The target is a DUF2283 domain-containing protein from Chryseobacterium.

Target sequence: MKVFDYQNQDGKFIFISKDFPKSIEEKEVNLPKSIVIDYEIKHNATTHELHIKESRNGNILVYDVTNLSHNTLQKLIEDIKKSIRMNNFYLHKHFIPVS

Starting minibinder: SLRNRRLKYLRGVGVTKEELSRVMNRISSLSTEDERERYVERLENGIFRAMKNGDIARAKRFARQLAVAAILVSKDLNEMVMYIDVILGIMAGN

Predicted complex (target, then binder):
Amino acid sequence: MKVFDYQNQDGKFIFISKDFPKSIEEKEVNLPKSIVIDYEIKHNATTHELHIKESRNGNILVYDVTNLSHNTLQKLIEDIKKSIRMNNFYLHKHFIPVS
Amino acid sequence: SLRNRRLKYLRGVGVTKEELSRVMNRISSLSTEDERERYVERLENGIFRAMKNGDIARAKRFARQLAVAAILVSKDLNEMVMYIDVILGIMAGN
């Protein structure tokens, strides 16, 4: 039974996952919002995967989000999209002329 | 107080009383959080386009409007710090 949950905290996401009873271990990932640069949802026949591209080239984080309700998944996607938008806005400060 | 610090910040970036009222009224007319976020995004895009075109005066006008809007719309401290940092940088001409 795969269970995924998340928290939208100040400056970071906390992703929590378990695959009970195959593993009793709860995995917790603290993902800084500042390193999130893109996302994709991939649908398989039985699963939904959230793919997050972080700021380092070639780094893609993959999470099984199949257990999330439609509303919860949409909220997660909107939270991720806002983080990407904010990061893009923050990075554009570098086009200000040097005096 | 937090209110006083925010007003001092807005005065420091050059927000006029008229600009403050205009943005507050605009935000108040928006009924949903999505509409308010879209308005903030339009201001961000206005800054981006102005800077790309070298129109620094227009970028500063949008930045002043964004300074007001971000205070009214933002829900966490990290967002506010990011907005303040970018806006002060634009206003200083760095």
């Amino acid at each position: 039974m795969k269970v995924f949950d998340y928290q939208n905290q100040d400056g970071k996401f906390i992703f929590i996952s378990k695959d009970f009873p195959k593993s009793i271990e709860e995995k917790e990932v603290n993902l800084p919002k500042s390193i999130v640069i893109d996302y994709e949802i991939k649908h398989n026949a039985t699963t939904h995967e959230l793919h997050i591209k972080e700021s380092r080239n070639g780094n893609i984080l993959v999470y099984d989000v199949t257990n999330l309700s439609h509303n919860t998944l949409q909220k997660l996607i909107e939270d991720i999209k806002k983080s990407i938008r904010m990061n893009n806005f923050y990075l554009h400060k570098h086009f200000i002329p040097v005096s | 107080s937090l209110r006083n610090r925010r007003l001092k910040y807005l005065r420091g970036v050059g927000v006029t009383k008229e600009e403050l009222s205009r943005v507050m009224n605009r935000i108040s007319s928006l009924s949903t959080e999505d509409e308010r976020e879209r308005y903030v995004e339009r201001l961000e895009n206005g800054i981006f386009r102005a800077m790309k075109n070298g129109d620094i005066a227009r970028a500063k006008r949008f930045a002043r409007q964004l300074a007001v809007a971000a205070i009214l719309v933002s829900k966490d401290l990290n967002e506010m710090v990011m907005y303040i940092d970018v806006i002060l940088g634009i206003m200083a001409g760095n």

Every structure and binding outcome here is predicted by computation, not measured.

## Variant 1

What does E44->M + M51->I do to the starting binder, the first reference?

Result: The modelled interface deteriorates sharply. In the reference, binder E44 forms a salt bridge with target R85 and rests against target F89, while binder M51 meets target I96. The variant cannot be placed reliably. Methionine cannot keep the bridge, a plausible cause, though either replacement could be responsible.

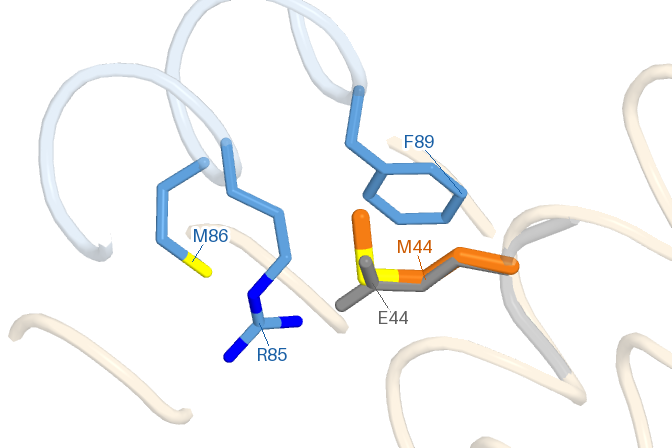
E44->M overlaid on the reference pose near target R85, M86 and F89, with the old side chain gray, the new orange and target residues blue. Here and below, any dashes link polar atoms that lie close in one sampled model; only those that persist from model to model count as bonds in the text.

## Variant 2

How does the binder fare with E37->D + E41->M + N94->I?

Result: The modelled interface deteriorates greatly, leaving no dependable pose. Binder E37 normally pairs with target K82 and R85, binder E41 lies against that arginine, and binder N94 only grazes the target. Shortening one acid and removing another may poorly suit this positive patch.

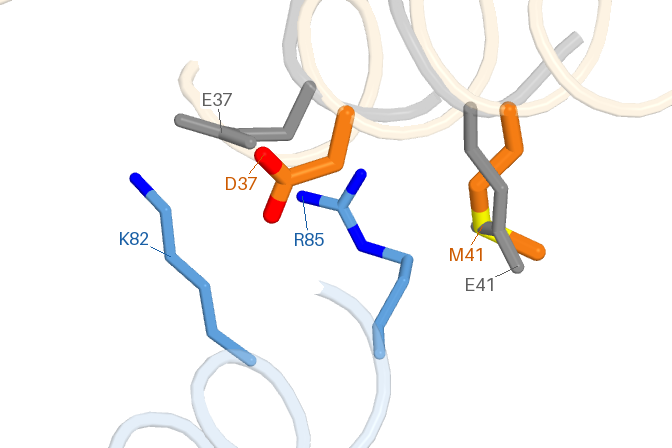
E37->D + E41->M on the reference pose, beside target K82 and R85.

## Variant 3

What follows from E44->D + L77->M?

Result: The modelled interface deteriorates severely, and the binder's placement becomes uncertain. Aspartate keeps the charge of binder E44 but is one carbon shorter, so it may not reach target R85. Binder L77 only brushes target D10, yet its replacement could also matter.

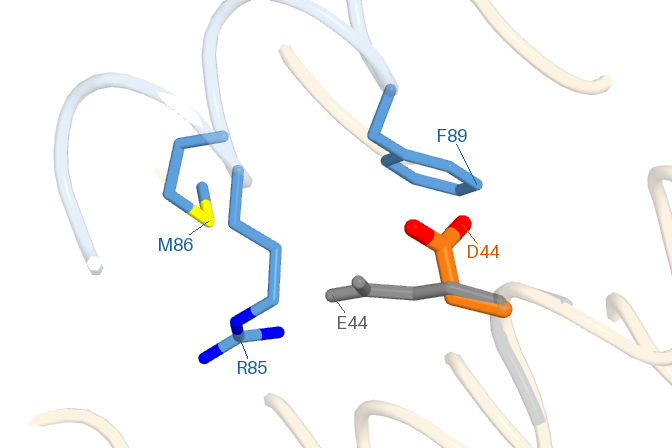
E44->D on the reference pose, with target R85, M86 and F89.

## Variant 4

What happens with E41->P + Y83->M + G93->S?

Result: A large deterioration leaves the modelled interface undefined. Proline may disturb binder helix 3 where E41 meets target R85, and methionine lacks the ring that binder Y83 lays against target M86 and F89. Binder G93 has no lasting contact to lose.

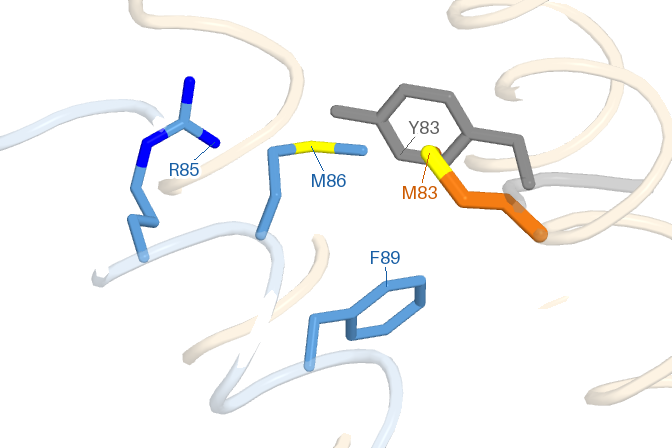
Y83->M on the reference pose, near target R85, M86 and F89.

## Variant 5

How does N78->D + E79->K in binder helix 5 turn out?

Result: The modelled interface deteriorates steeply, with no trustworthy arrangement. In the reference, binder N78 makes a backbone hydrogen bond with target D10, and binder E79 pairs with target K82. Each replacement would bring like charges together, so repulsion is a likely contributor.

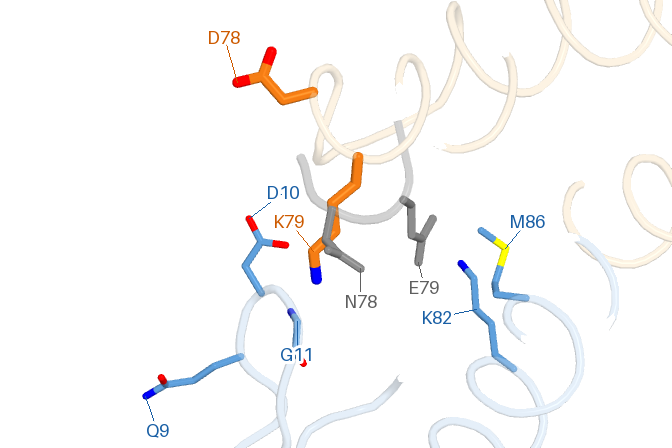
N78->D + E79->K on the reference pose, with target D10, G11, K82 and M86.

## Variant 6

What is the effect of M51->Y + D76->H?

Result: The modelled interface deteriorates badly. Binder M51 touches target I96, and binder D76 sits close to the similarly charged target D10. Histidine should ease that repulsion, but any benefit is evidently outweighed. Without a reliable pose, the cause stays open.

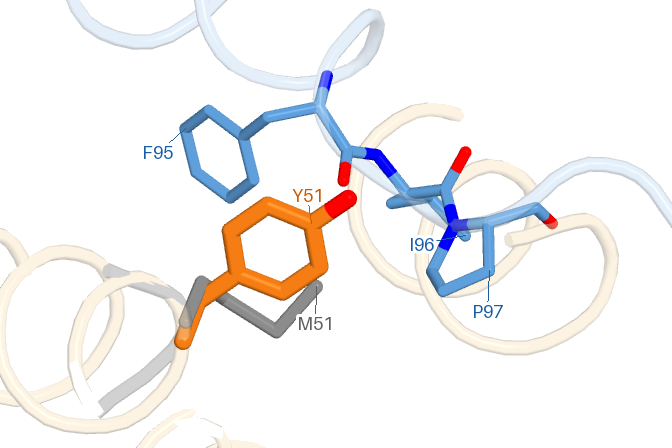
M51->Y on the reference pose, beside target F95, I96 and P97.

## Variant 7

Where does F48->D + E79->Q lead?

Result: The modelled interface deteriorates heavily, and no pose is convincing. The pair removes the binder ring resting on target H92 and the binder charge paired with target K82. Either loss could account for the decline.

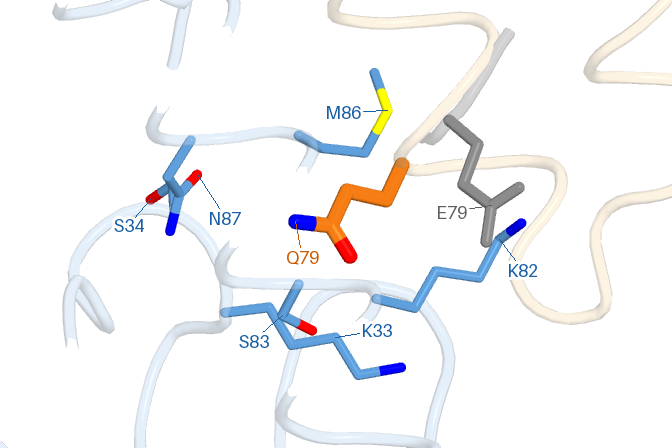
E79->Q among target K33, K82, M86 and N87.

## Variant 8

What comes of L77->Q + N94->Q?

Result: The modelled interface deteriorates, less drastically than in the earlier variants, though the pose is again uncertain. Binder L77 only skims target D10, as binder N94 does target I96 and P97. These faint contacts do not explain the outcome.

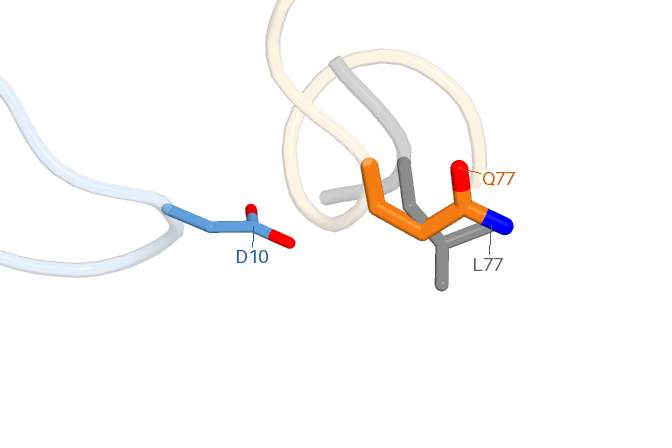
L77->Q beside target D10.

## Variant 9

How does the design respond to V40->K + I56->M + S74->E?

Result: The modelled interface improves, and this variant becomes the reference. Binder loop position 74, previously without a steady partner, now forms a salt bridge with target K82. That may offset binder K40 lying near the positive target K82 and R85, where valine only grazed the arginine. Binder position 56 makes no stable contact before or after. Elsewhere, binder E33 gains a bridge to target K75, and binder Y83 a hydrogen bond to target R85. No single replacement can take the credit.

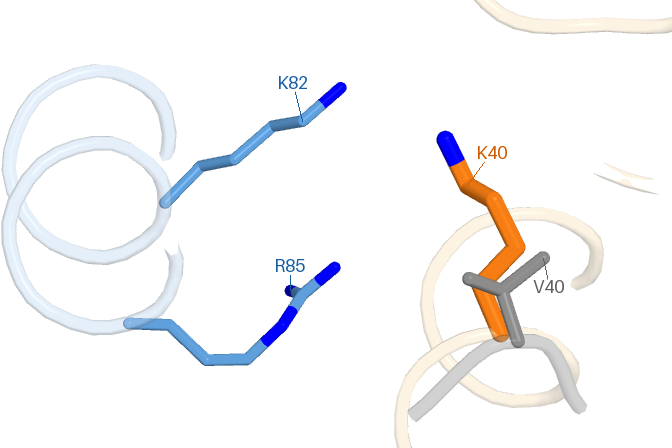
V40->K beside target K82 and R85.

## Variant 10

What does K40->R + E44->R + N78->T bring?

Result: The modelled interface deteriorates sharply and has no settled geometry. Binder position 40 stays positive, while reversing binder E44 probably turns attraction to target R85 into repulsion. Threonine may also upset the hydrogen bonding between binder N78 and target D10.

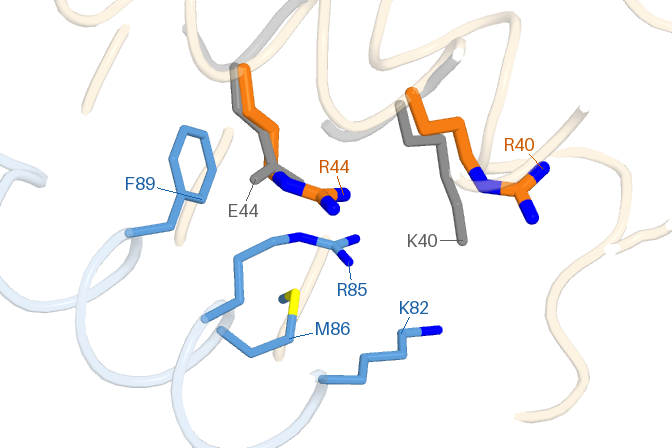
K40->R + E44->R on the reference pose, with target K82, R85, M86 and F89.

## Variant 11

How does E44->D + M82->F + N94->T compare with the reference?

Result: The modelled interface deteriorates greatly, its pose unresolved. A shorter acid may again miss target R85, and phenylalanine may crowd the place where binder M82 fits against target M86 and Y90. Binder N94 has no steady contact in this reference.

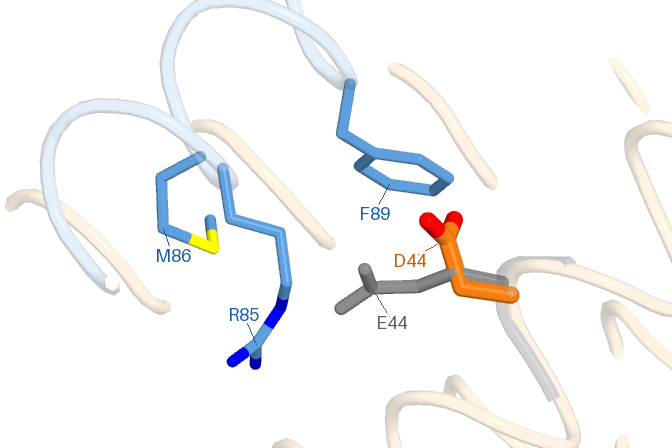
E44->D on the reference pose, facing target R85, M86 and F89.

## Variant 12

What happens with M51->F + E79->D + L88->D?

Result: The modelled interface improves greatly, and all three replacements pass into the reference. Binder position 51 shifts from target F95 to target I96, whose nonpolar side chain plausibly suits a phenyl ring. Binder D79, though shorter, keeps the bridge to target K82 and the contact with target M86. Binder position 88 still has no steady partner. Binder L77 settles against target D10, while binder E33 loses its bridge. The replacements' contributions cannot be separated.

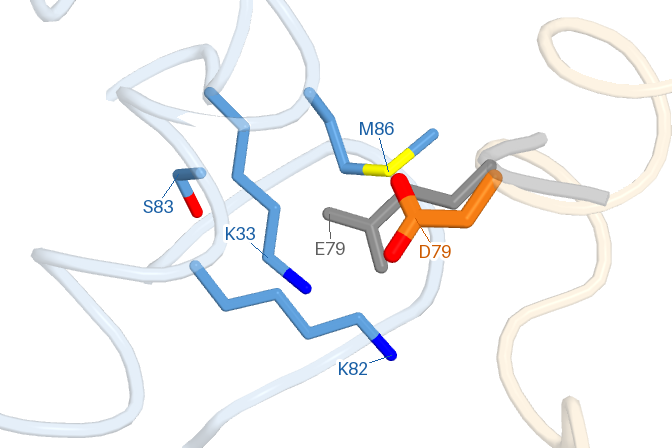
E79->D among target K33, K82, S83 and M86.

## Variant 13

What is the outcome of Y83->Q + N94->T?

Result: The modelled interface deteriorates severely, with no credible placement. Binder Y83 both hydrogen bonds to target R85 and lies against target M86 and F89. Glutamine can hydrogen bond but offers no aromatic face. Since binder N94 only brushes target P97, the lost ring seems the likelier cause.

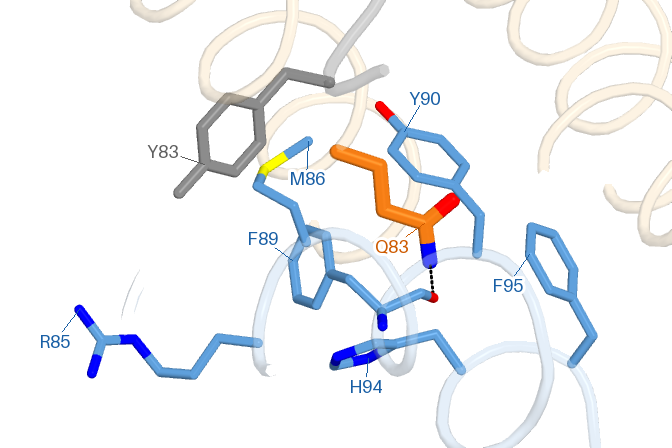
Y83->Q with target R85, M86, F89 and Y90.

## Variant 14

How does E37->K + F51->K + E74->V fare?

Result: A steep deterioration leaves the modelled interface indeterminate. Binder E37 and E74 both bridge to target K82, and the former also to target R85. Neither replacement can do so, and lysine probably repels that patch. The other new lysine would put a charge beside the nonpolar target I96.

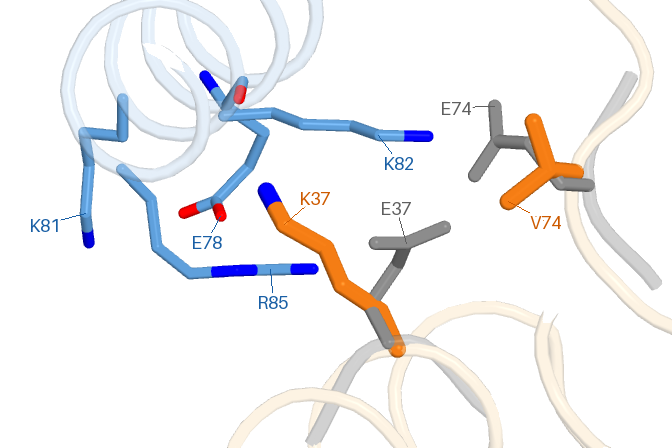
E37->K + E74->V on the reference pose, near target E78, K81, K82 and R85.

## Variant 15

What follows from F51->L + L66->Y + E74->K?

Result: The modelled interface deteriorates heavily, and the pose is unreliable. Reversing binder E74 likely repels target K82. Leucine also offers target I96 less surface, and tyrosine may be too bulky where binder L66 meets target F89.

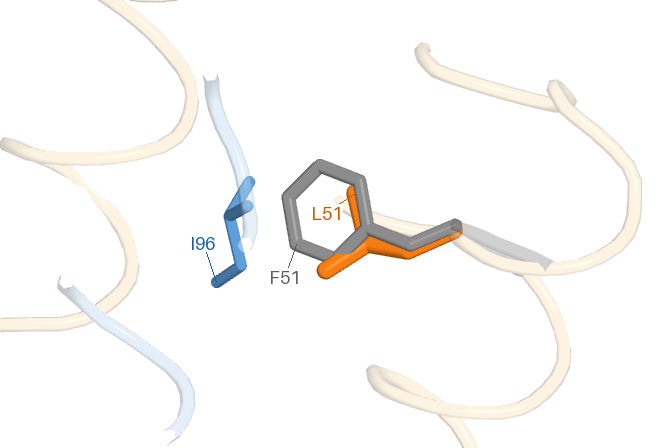
F51->L on the reference pose, beside target I96.

## Variant 16

What does K52->E + G93->A do?

Result: The modelled interface improves, and both replacements are kept. Binder A93 lightly touches target I96 and P97, where glycine had no steady contact, while binder position 52 has none either way. Binder M56 now rests on target P97 and binder N78 on target D10, but binder I47 leaves target F89 and binder V86 leaves target K93. Added nonpolar contact near the proline may help, though these shifts do not clearly explain the gain.

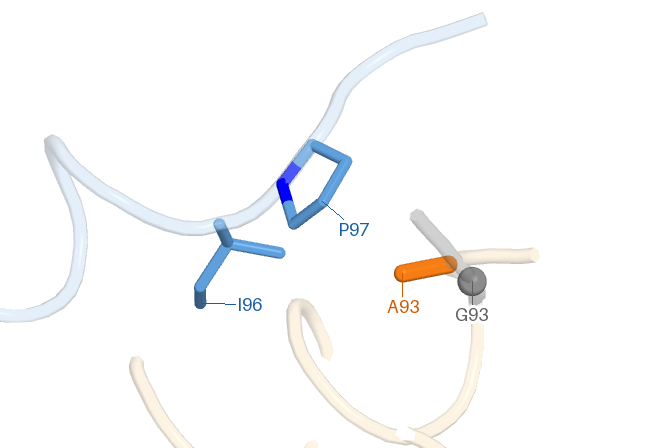
G93->A beside target I96 and P97.

## What the predictions favor

The best design is variant 16, whose modelled interface is confidently placed and greatly improved over the start. It carries V40->K + M51->F + K52->E + I56->M + S74->E + E79->D + L88->D + G93->A.

Final sequence: SLRNRRLKYLRGVGVTKEELSRVMNRISSLSTEDERERYKERLENGIFRAFENGDMARAKRFARQLAVAAILVEKDLNDMVMYIDVIDGIMAAN

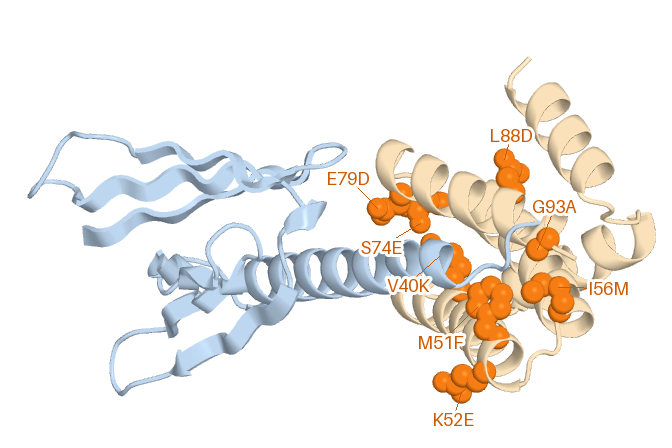
The final complex, with the target pale blue, the binder pale orange and side chains that differ from the start as orange spheres.

The predictions favor acids facing target K82 and R85: glutamate at binder positions 37, 44 and 74, and either acid at 79. Binder D85 adds a bridge to target K93, and binder N78 sits against the target loop at D10 and G11.

They also favor nonpolar and aromatic cover along the target helix bearing M86, F89, Y90 and H92, supplied by binder F48, L66, M82, Y83 and V86. Binder F51, M56 and I90 extend that cover to target I96 and P97.

They disfavor variants that neutralize or reverse the bridging acids, shorten binder E37 or E44, remove the rings of binder F48, F51 or Y83, or put proline in helix 3. Because every variant combines replacements, each preference for a single position remains an inference.